The starting design is a 63-residue, three-helix minibinder that lays its first two helices against the C-terminal region of oligoribonuclease from Buchnera aphidicola subsp. Schizaphis graminum. All structures and binding effects here come from computation, not measurement.

Target: MTINNENLIWIDLEMTGLNSEIHRIIEIATVITDTKLNIISEGPVIAIHQKEEHIVIMDEWNTKIHKKNGLIKRVQKSIYNESKAESKTIFFLKKWVPIQSSPICGNSVYQDRKFLARYMPNLENYFHYRCIDVSTIKELVNRWCPSFKKIKKQNHTALEDIHESIIELNFYKKIFFDTIKYSK

Starting design: VSDDDEDDDARQWAIMREMIRVQDRLEADGSANEDAVRIWHELIPAFIAYNYDEANRLLERLR

Predicted complex (target, then binder):
């Protein structure tokens, strides 16, 4: 196990909605990759306890999805508040990546970063200010290669969303950025 | 029709995963010869054009 300033921190949050002023984080997952997008380690997947008043304001769609996948029950039973979840996550990250070395990596991570800034500011500060957002590459592919079938997410858990984002970016890397070279 | 779309999504993901695996193998063990590079460059446009039957046929040649 070796700390490396080139390692990448991938994050996904599940929230009760899209407005960081009124909605809350209910799940966090993190994954560490190297610069070639090989998974080095998976962090803790933490359901975050929220008061019932924050759960009931979810729209019908979010309520149905999070109830169906069992997240609401895990949130209600969780012993982790936002501060404890933040600390446990940072403890994991310190094993692999120095503070402010990795951009925040994921899909539509601007939204995740807004929630972190409000509810987990120490974790937000752990990332470099830049991002690696797979949705940016997806938007470029859709415009520059319009015959390409848009890749659709197949899973709805935070950890599975991270894995799919890594696979999607890895695929873009291999077909649009890498060149297979002859060896020997 | 939406059932056809779901089948295409599953095929797309399966081919994506296989293309990643194959390229990683070719790069890692240095087995990317002239034929493998040519096939790979045929595979990319076939996949992009939704020609998943052709993409799978080309992948078999890269095994």
């Amino acid at each position: 196990m070796t700390i490396n300033n080139e390692n990448l921190i991938w994050i996904d949050l599940e929230m009760t909605g899209l407005n960081s002023e009124i909605h809350r984080i209910i799940e966090i997952a993190t994954v560490i990759t190297d610069t070639k997008l090989n998974i080095i380690s998976e962090g803790p997947v933490i359901a975050i306890h929220q008061k019932e008043e924050h759960i009931v304001i979810m729209d019908e769609w979010n309520t149905k999805i999070h109830k169906k996948n069992g997240l609401i029950k895990r949130v209600q039973k969780s012993i982790y508040n936002e501060s404890k979840a933040e600390s446990k996550t940072i403890f994991f990250l310190k094993k692999w990546v120095p503070i402010q070395s990795s951009p925040i990596c994921g899909n539509s991570v601007y939204q995740d970063r807004k929630f972190l800034a409000r509810y987990m500011p120490n974790l937000e500060n752990y990332f470099h200010y830049r991002c690696i957002d797979v949705s940016t590459i997806k938007e470029l592919v859709n415009r520059w290669c319009p015959s390409f079938k848009k890749i659709k997410k197949q899973n709805h858990t935070a950890l599975e969303d991270i894995h799919e984002s890594i696979i999607e970016l890895n695929f873009y890397k291999k077909i649009f950025f890498d060149t297979i070279k002859y060896s020997k | 029709v939406s059932d056809d779309d779901e089948d295409d999504d599953a095929r797309q993901w399966a081919i994506m995963r296989e293309m990643i695996r194959v390229q990683d193998r070719l790069e890692a063990d240095g087995s990317a010869n002239e034929d493998a590079v040519r096939i790979w460059h045929e595979l990319i446009p076939a996949f992009i054009a939704y020609n998943y039957d052709e993409a799978n046929r080309l992948l078999e040649r890269l095994r």

On binder helix 1, Trp13, Met16, Met19 and Ile20 cover a surface that includes target Ile151, Ile167 and Phe171, while Asp9 and Asp24 form salt bridges with target Lys149 and Lys174. On helix 2, Trp40, Ile44, Phe47 and Ile48 extend the hydrophobic contact over target Ile180, Ile175 and Phe148.

Q: What does D8Q/I44V do to the starting design?

A: Predicted affinity hardly moves, so the start remains the incumbent. Binder position 8 only grazes target Lys149 either way, and Val44, one carbon smaller than isoleucine, still reaches target Ile175.

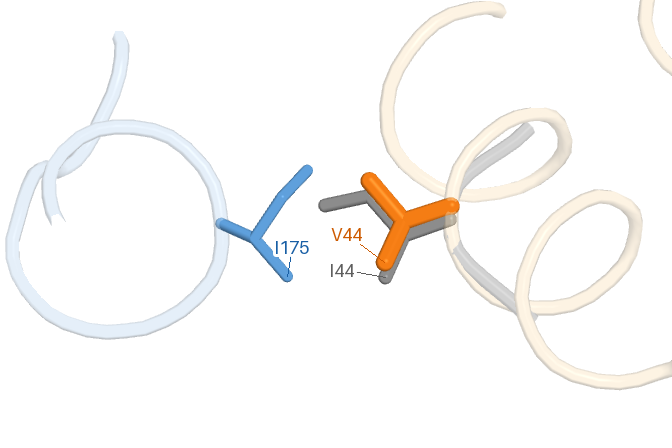
I44V beside target Ile175, with the old side chain gray, the new one orange and the target blue. These views use one predicted model apiece and draw its polar contacts as dashes; the discussion ignores those that don't recur across predictions.

Q: How does D9Y/G30Y fare?

A: It scores below the incumbent and is dropped. Binder Asp9 had paired with target Lys149, and the Gly30 backbone had hydrogen-bonded to target Ser183. The variant cannot be placed reliably, so what the tyrosines do is unknown.

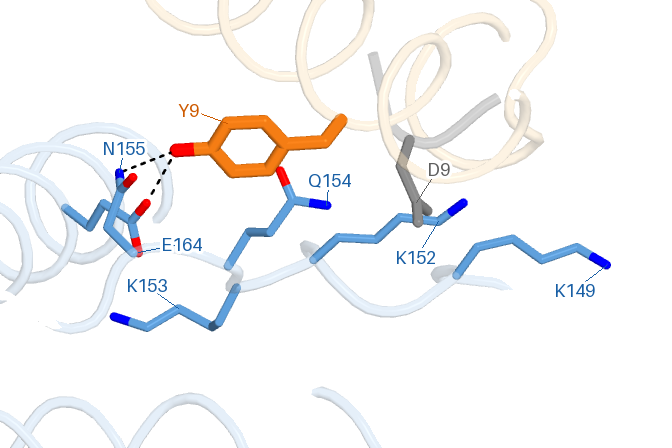
D9Y with target Lys149, Lys152 and Gln154.

Q: What comes of D8N/Q12M/A32V/Y50E?

A: It scores about level, and the incumbent stays. Binder Met12 keeps glutamine's packing against target Lys149 and Ile151 but cannot make its hydrogen bond. Glu50 rests on that lysine as tyrosine did, while Asn8 and Val32 make little or no contact.

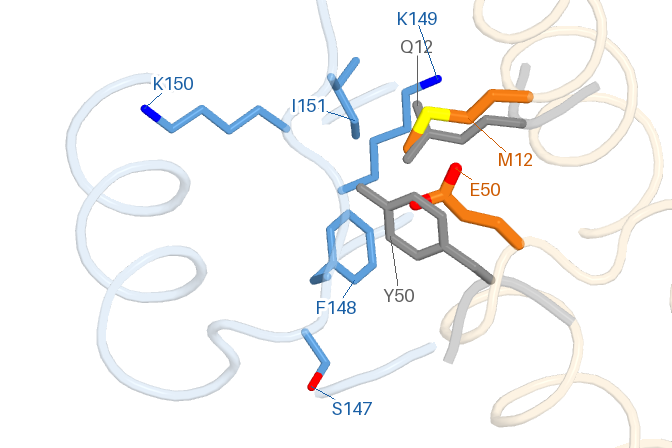
Q12M/Y50E around target Lys149 and Ile151.

Q: What happens with D9T/Q23S/A32V/I48A?

A: Predicted affinity increases greatly, making this the incumbent. On binder helix 2, Ala48 gives up target Cys145 and Ser147, keeps Phe148 and gains a backbone-to-backbone hydrogen bond with Lys149, perhaps because a small side chain lets the chains approach. Binder Thr9 trades the salt bridge for packing against target Lys152 and Gln154, Ser23 touches target Lys174 without glutamine's hydrogen bond, and Val32 meets target Tyr182. Binder Gln12 now bonds to the target backbone at Lys150 and Lys152. No single replacement can be credited.

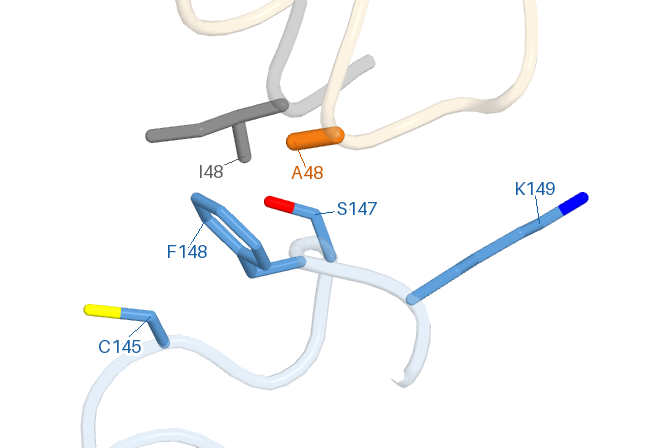
I48A with target Cys145, Ser147, Phe148 and Lys149.

Q: Where does D5E/D8Q/V37A/P45A land?

A: It scores slightly above the incumbent and takes its place. Of the four new residues, only Ala37 on helix 2 holds a steady contact, against target Tyr182. Binder Ser23 and Trp40 also engage that tyrosine, which may explain the small gain.

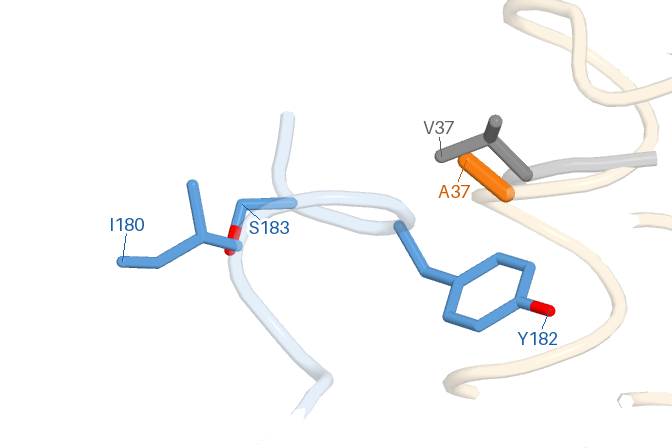
V37A near target Ile180, Tyr182 and Ser183.

Q: What about A37V/E54R?

A: Predicted affinity decreases slightly, and neither replacement is kept. Binder Val37 touches target Tyr182 as alanine did, and position 54 on helix 3 stays off the interface. Binder Thr9 loses target Gln154, but the contacts offer no clear cause.

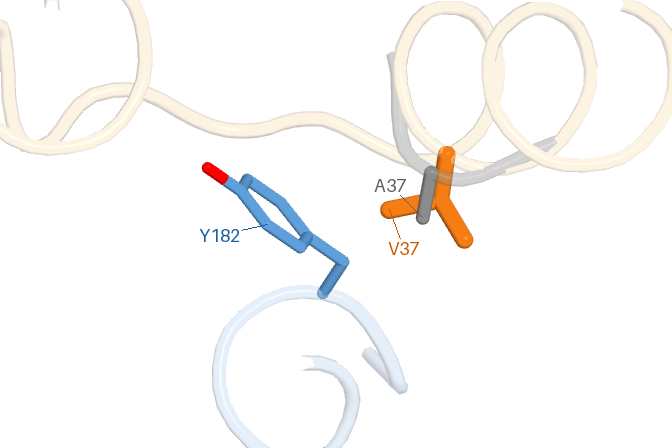
A37V beside target Tyr182.

Q: How does V32I/A37M/W40D/A49E compare?

A: It scores far below the incumbent, which stays. Binder Trp40 had lain against target Lys174 and Tyr182, whereas the short, charged Asp40 holds neither. Ile32 and Met37 also leave that tyrosine for nearby residues, and Glu49 only skims the target. Losing the broad aromatic ring is a plausible cause, though not an isolated one.

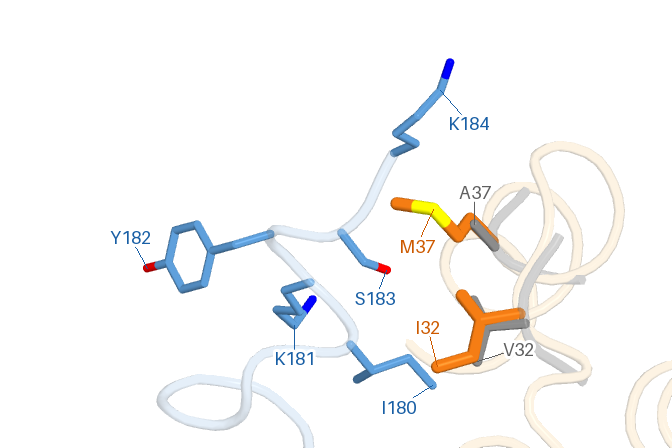
V32I/A37M along target residues Ile180 to Lys184.

Q: What is the effect of R17Y/D24E/A48W/Y50Q?

A: Predicted affinity decreases sharply, and the set is discarded. Binder Tyr17 settles on target Ile167, Glu24 preserves the salt bridge, and Trp48 spreads over target Cys145, Phe148, Ile175 and Phe176. However, Gln50 lacks tyrosine's hydrogen bond to target Lys150, and binder Ser23 loses its bonds to target Tyr182. Added bulk may disturb the fit elsewhere.

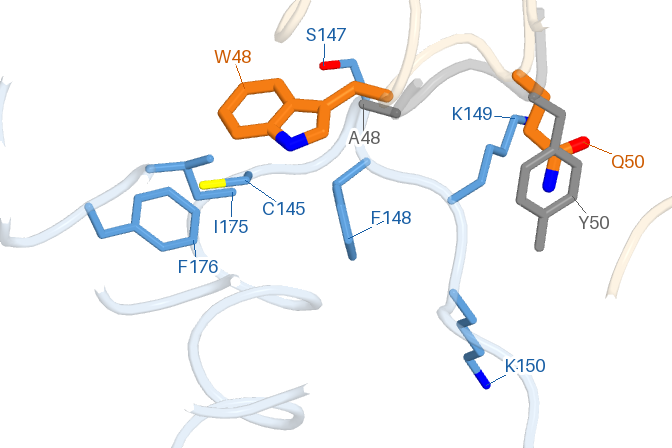
A48W/Y50Q with target Phe148, Lys149, Ile175 and Phe176.

Q: And A10S/A48W?

A: This round scores below the incumbent and is not carried forward. Binder position 10 only brushes target Gln154 before and after, so suspicion falls on Trp48. It keeps the backbone bond and reaches more hydrophobic residues, yet binder Ser23 again lets go of target Tyr182. More local contact need not mean a better overall fit.

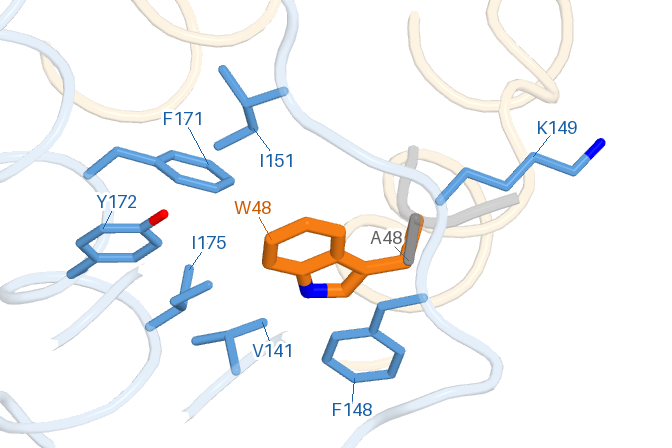
A48W among target Phe148, Ile151, Phe171 and Ile175.

Q: What follows from S31G/A37S/F47H/Y50G?

A: Predicted affinity is essentially unchanged, as is the incumbent. Binder His47 retains target Phe171 but loses Phe148, and Gly50 gives up tyrosine's packing and hydrogen bond. Ser37 stays on target Tyr182, and Gly31 makes scant contact. New contacts with target Ile180 and Lys181 may offset the losses.

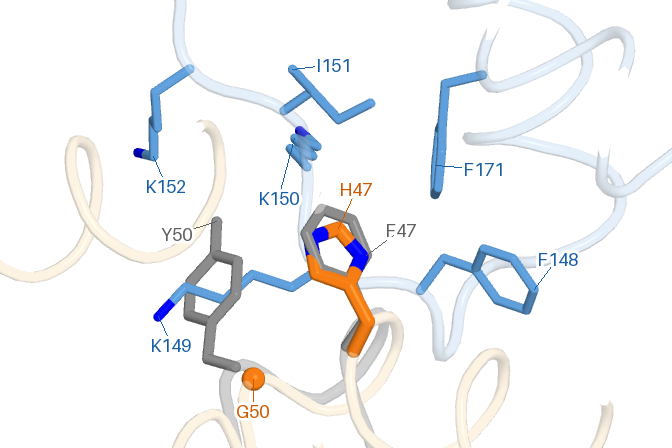
F47H/Y50G with target Phe148, Lys149 and Phe171.

Q: How does T9N/S23A/A37V/Y50E turn out?

A: It roughly ties with the incumbent and is set aside. Binder Asn9, Ala23 and Glu50 still rest on target Lys152, Lys174 and Lys149, respectively, while Val37 leaves target Tyr182. The hydrogen bonds from positions 23 and 50 vanish, so they seem dispensable, or are balanced by a new salt bridge from binder Glu34 to target Lys184.

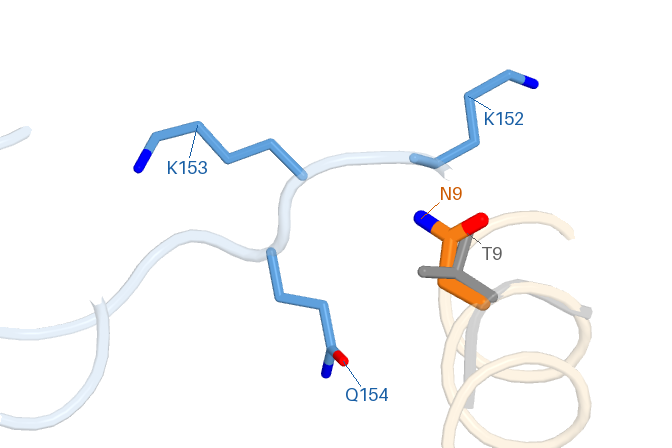
T9N beside target Lys152, Lys153 and Gln154.

Q: What does R25Q/Y50G bring?

A: It scores above the incumbent and succeeds it. Binder Gln25 removes a positive charge away from the interface, and Gly50, in the loop after helix 2, sheds tyrosine's hold on target Lys149 and Lys150. Binder Met16 gains target Glu168. The contacts do not readily explain the gain, though less positive charge may suit this lysine-rich site.

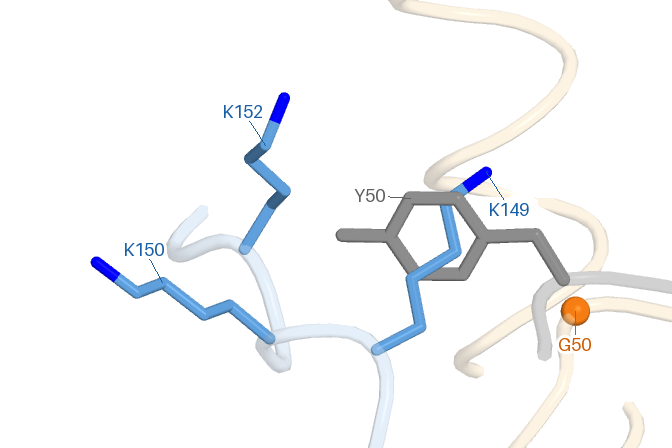
Y50G near target Lys149, Lys150 and Lys152.

Q: What results from V32Y/N33Q/H41I/I44F?

A: A large decrease in predicted affinity leaves the incumbent in place. Binder Tyr32 adds a hydrogen bond to target Lys181 and Phe44 reaches target Phe148, while Gln33 stays clear. But Ile41 loses histidine's contact with target Tyr182, and binder Trp40 leaves target Lys174. The new rings may unsettle helix 2.

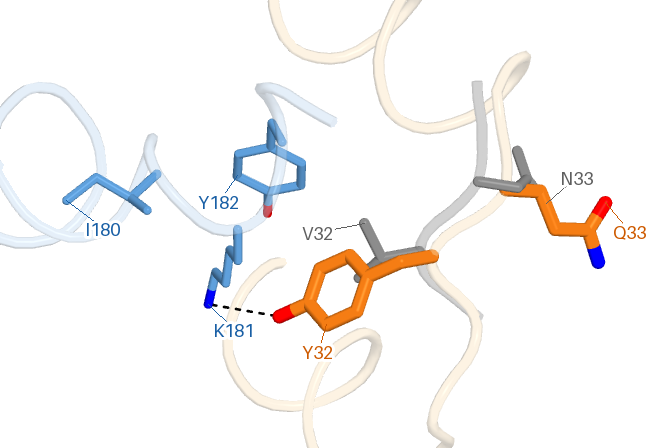
V32Y/N33Q with target Ile180, Lys181 and Tyr182.

Q: Where does A37V/H41R/A48V/G50E stand?

A: It scores far below the incumbent and is rejected. Binder Val37 and Arg41 both touch target Tyr182, and Glu50 gains a salt bridge with target Lys150. Val48, however, lacks alanine's backbone bond to target Lys149, as Ile48 did, suggesting that a beta-branched side chain holds the backbones apart.

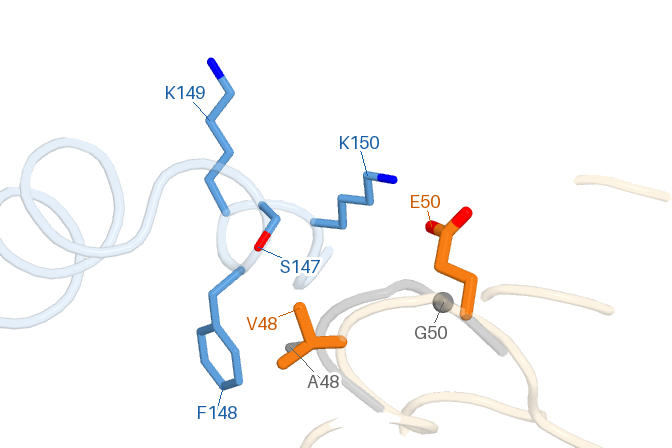
A48V/G50E along target residues Ser147 to Lys150.

Q: How does V1P/I15V/A36S do?

A: Predicted affinity increases, and this becomes the incumbent. None of these positions steadily touches the target before or after, so the effect is presumably indirect. Binder Leu26 now meets target Ile180, Glu34 meets target Tyr182, and Trp40 hydrogen-bonds to target Thr179.

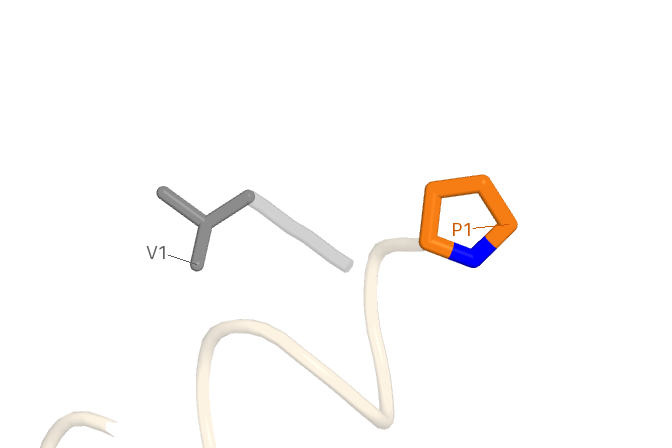
V1P, with the old binder laid onto the new pose and no target residue near enough to draw.

Q: What does E27H/A37S/H41P/E60D yield?

A: It scores far below the incumbent and is not kept. Binder His27 and Ser37 gain hydrogen bonds to the target backbone, and Asp60 stays off the interface. Pro41 touches target Tyr182 but loses histidine's packing on Thr179 and its bond to the Ile180 backbone. Proline may also distort helix 2, although this round does not isolate it.

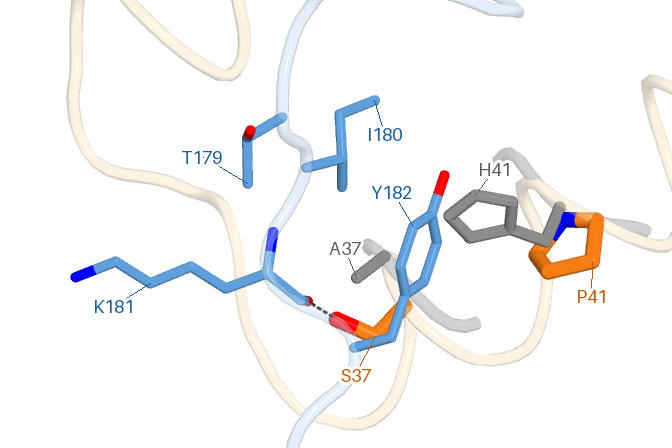
A37S/H41P along target residues Thr179 to Tyr182.

The best design is the incumbent formed by V1P/I15V/A36S, which also carries D5E/D8Q/D9T/Q23S/R25Q/A32V/V37A/P45A/I48A/Y50G. Its predicted affinity is far above the start's, and its interface is modelled with confidence.

Final design: PSDDEEDQTARQWAVMREMIRVSDQLEADGSVNEDSARIWHELIAAFAAGNYDEANRLLERLR

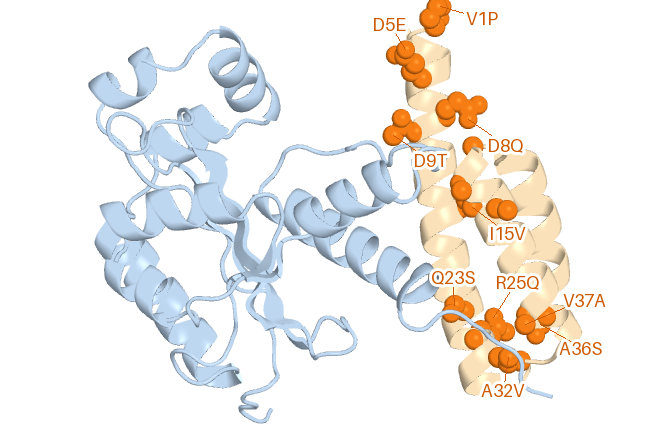
The final complex, with the target pale blue, the binder pale orange and side chains that differ from the start as orange spheres.

The predictions favor a hydrophobic binder face of Trp13, Met16, Met19 and Ile20 over target Ile151, Ile167 and Phe171, though these binder positions are never varied. Beside it, binder Ile44 and Phe47 cover target Ile175 and Phe148, an acid at position 24 pairs with target Lys174, and Thr9 and Gln12 follow the target loop from Lys150 to Gln154.

They also favor a small alanine at binder position 48, with its backbone bonded to target Lys149, and Ala37, Trp40 and His41 along target Thr179 to Tyr182, where the two rings supply both packing and hydrogen bonds. Binder positions 23 and 50 can be small. The choices to avoid, each seen only alongside other replacements, are bulky or branched residues at 48, aspartate at 40, and isoleucine, arginine or proline at 41.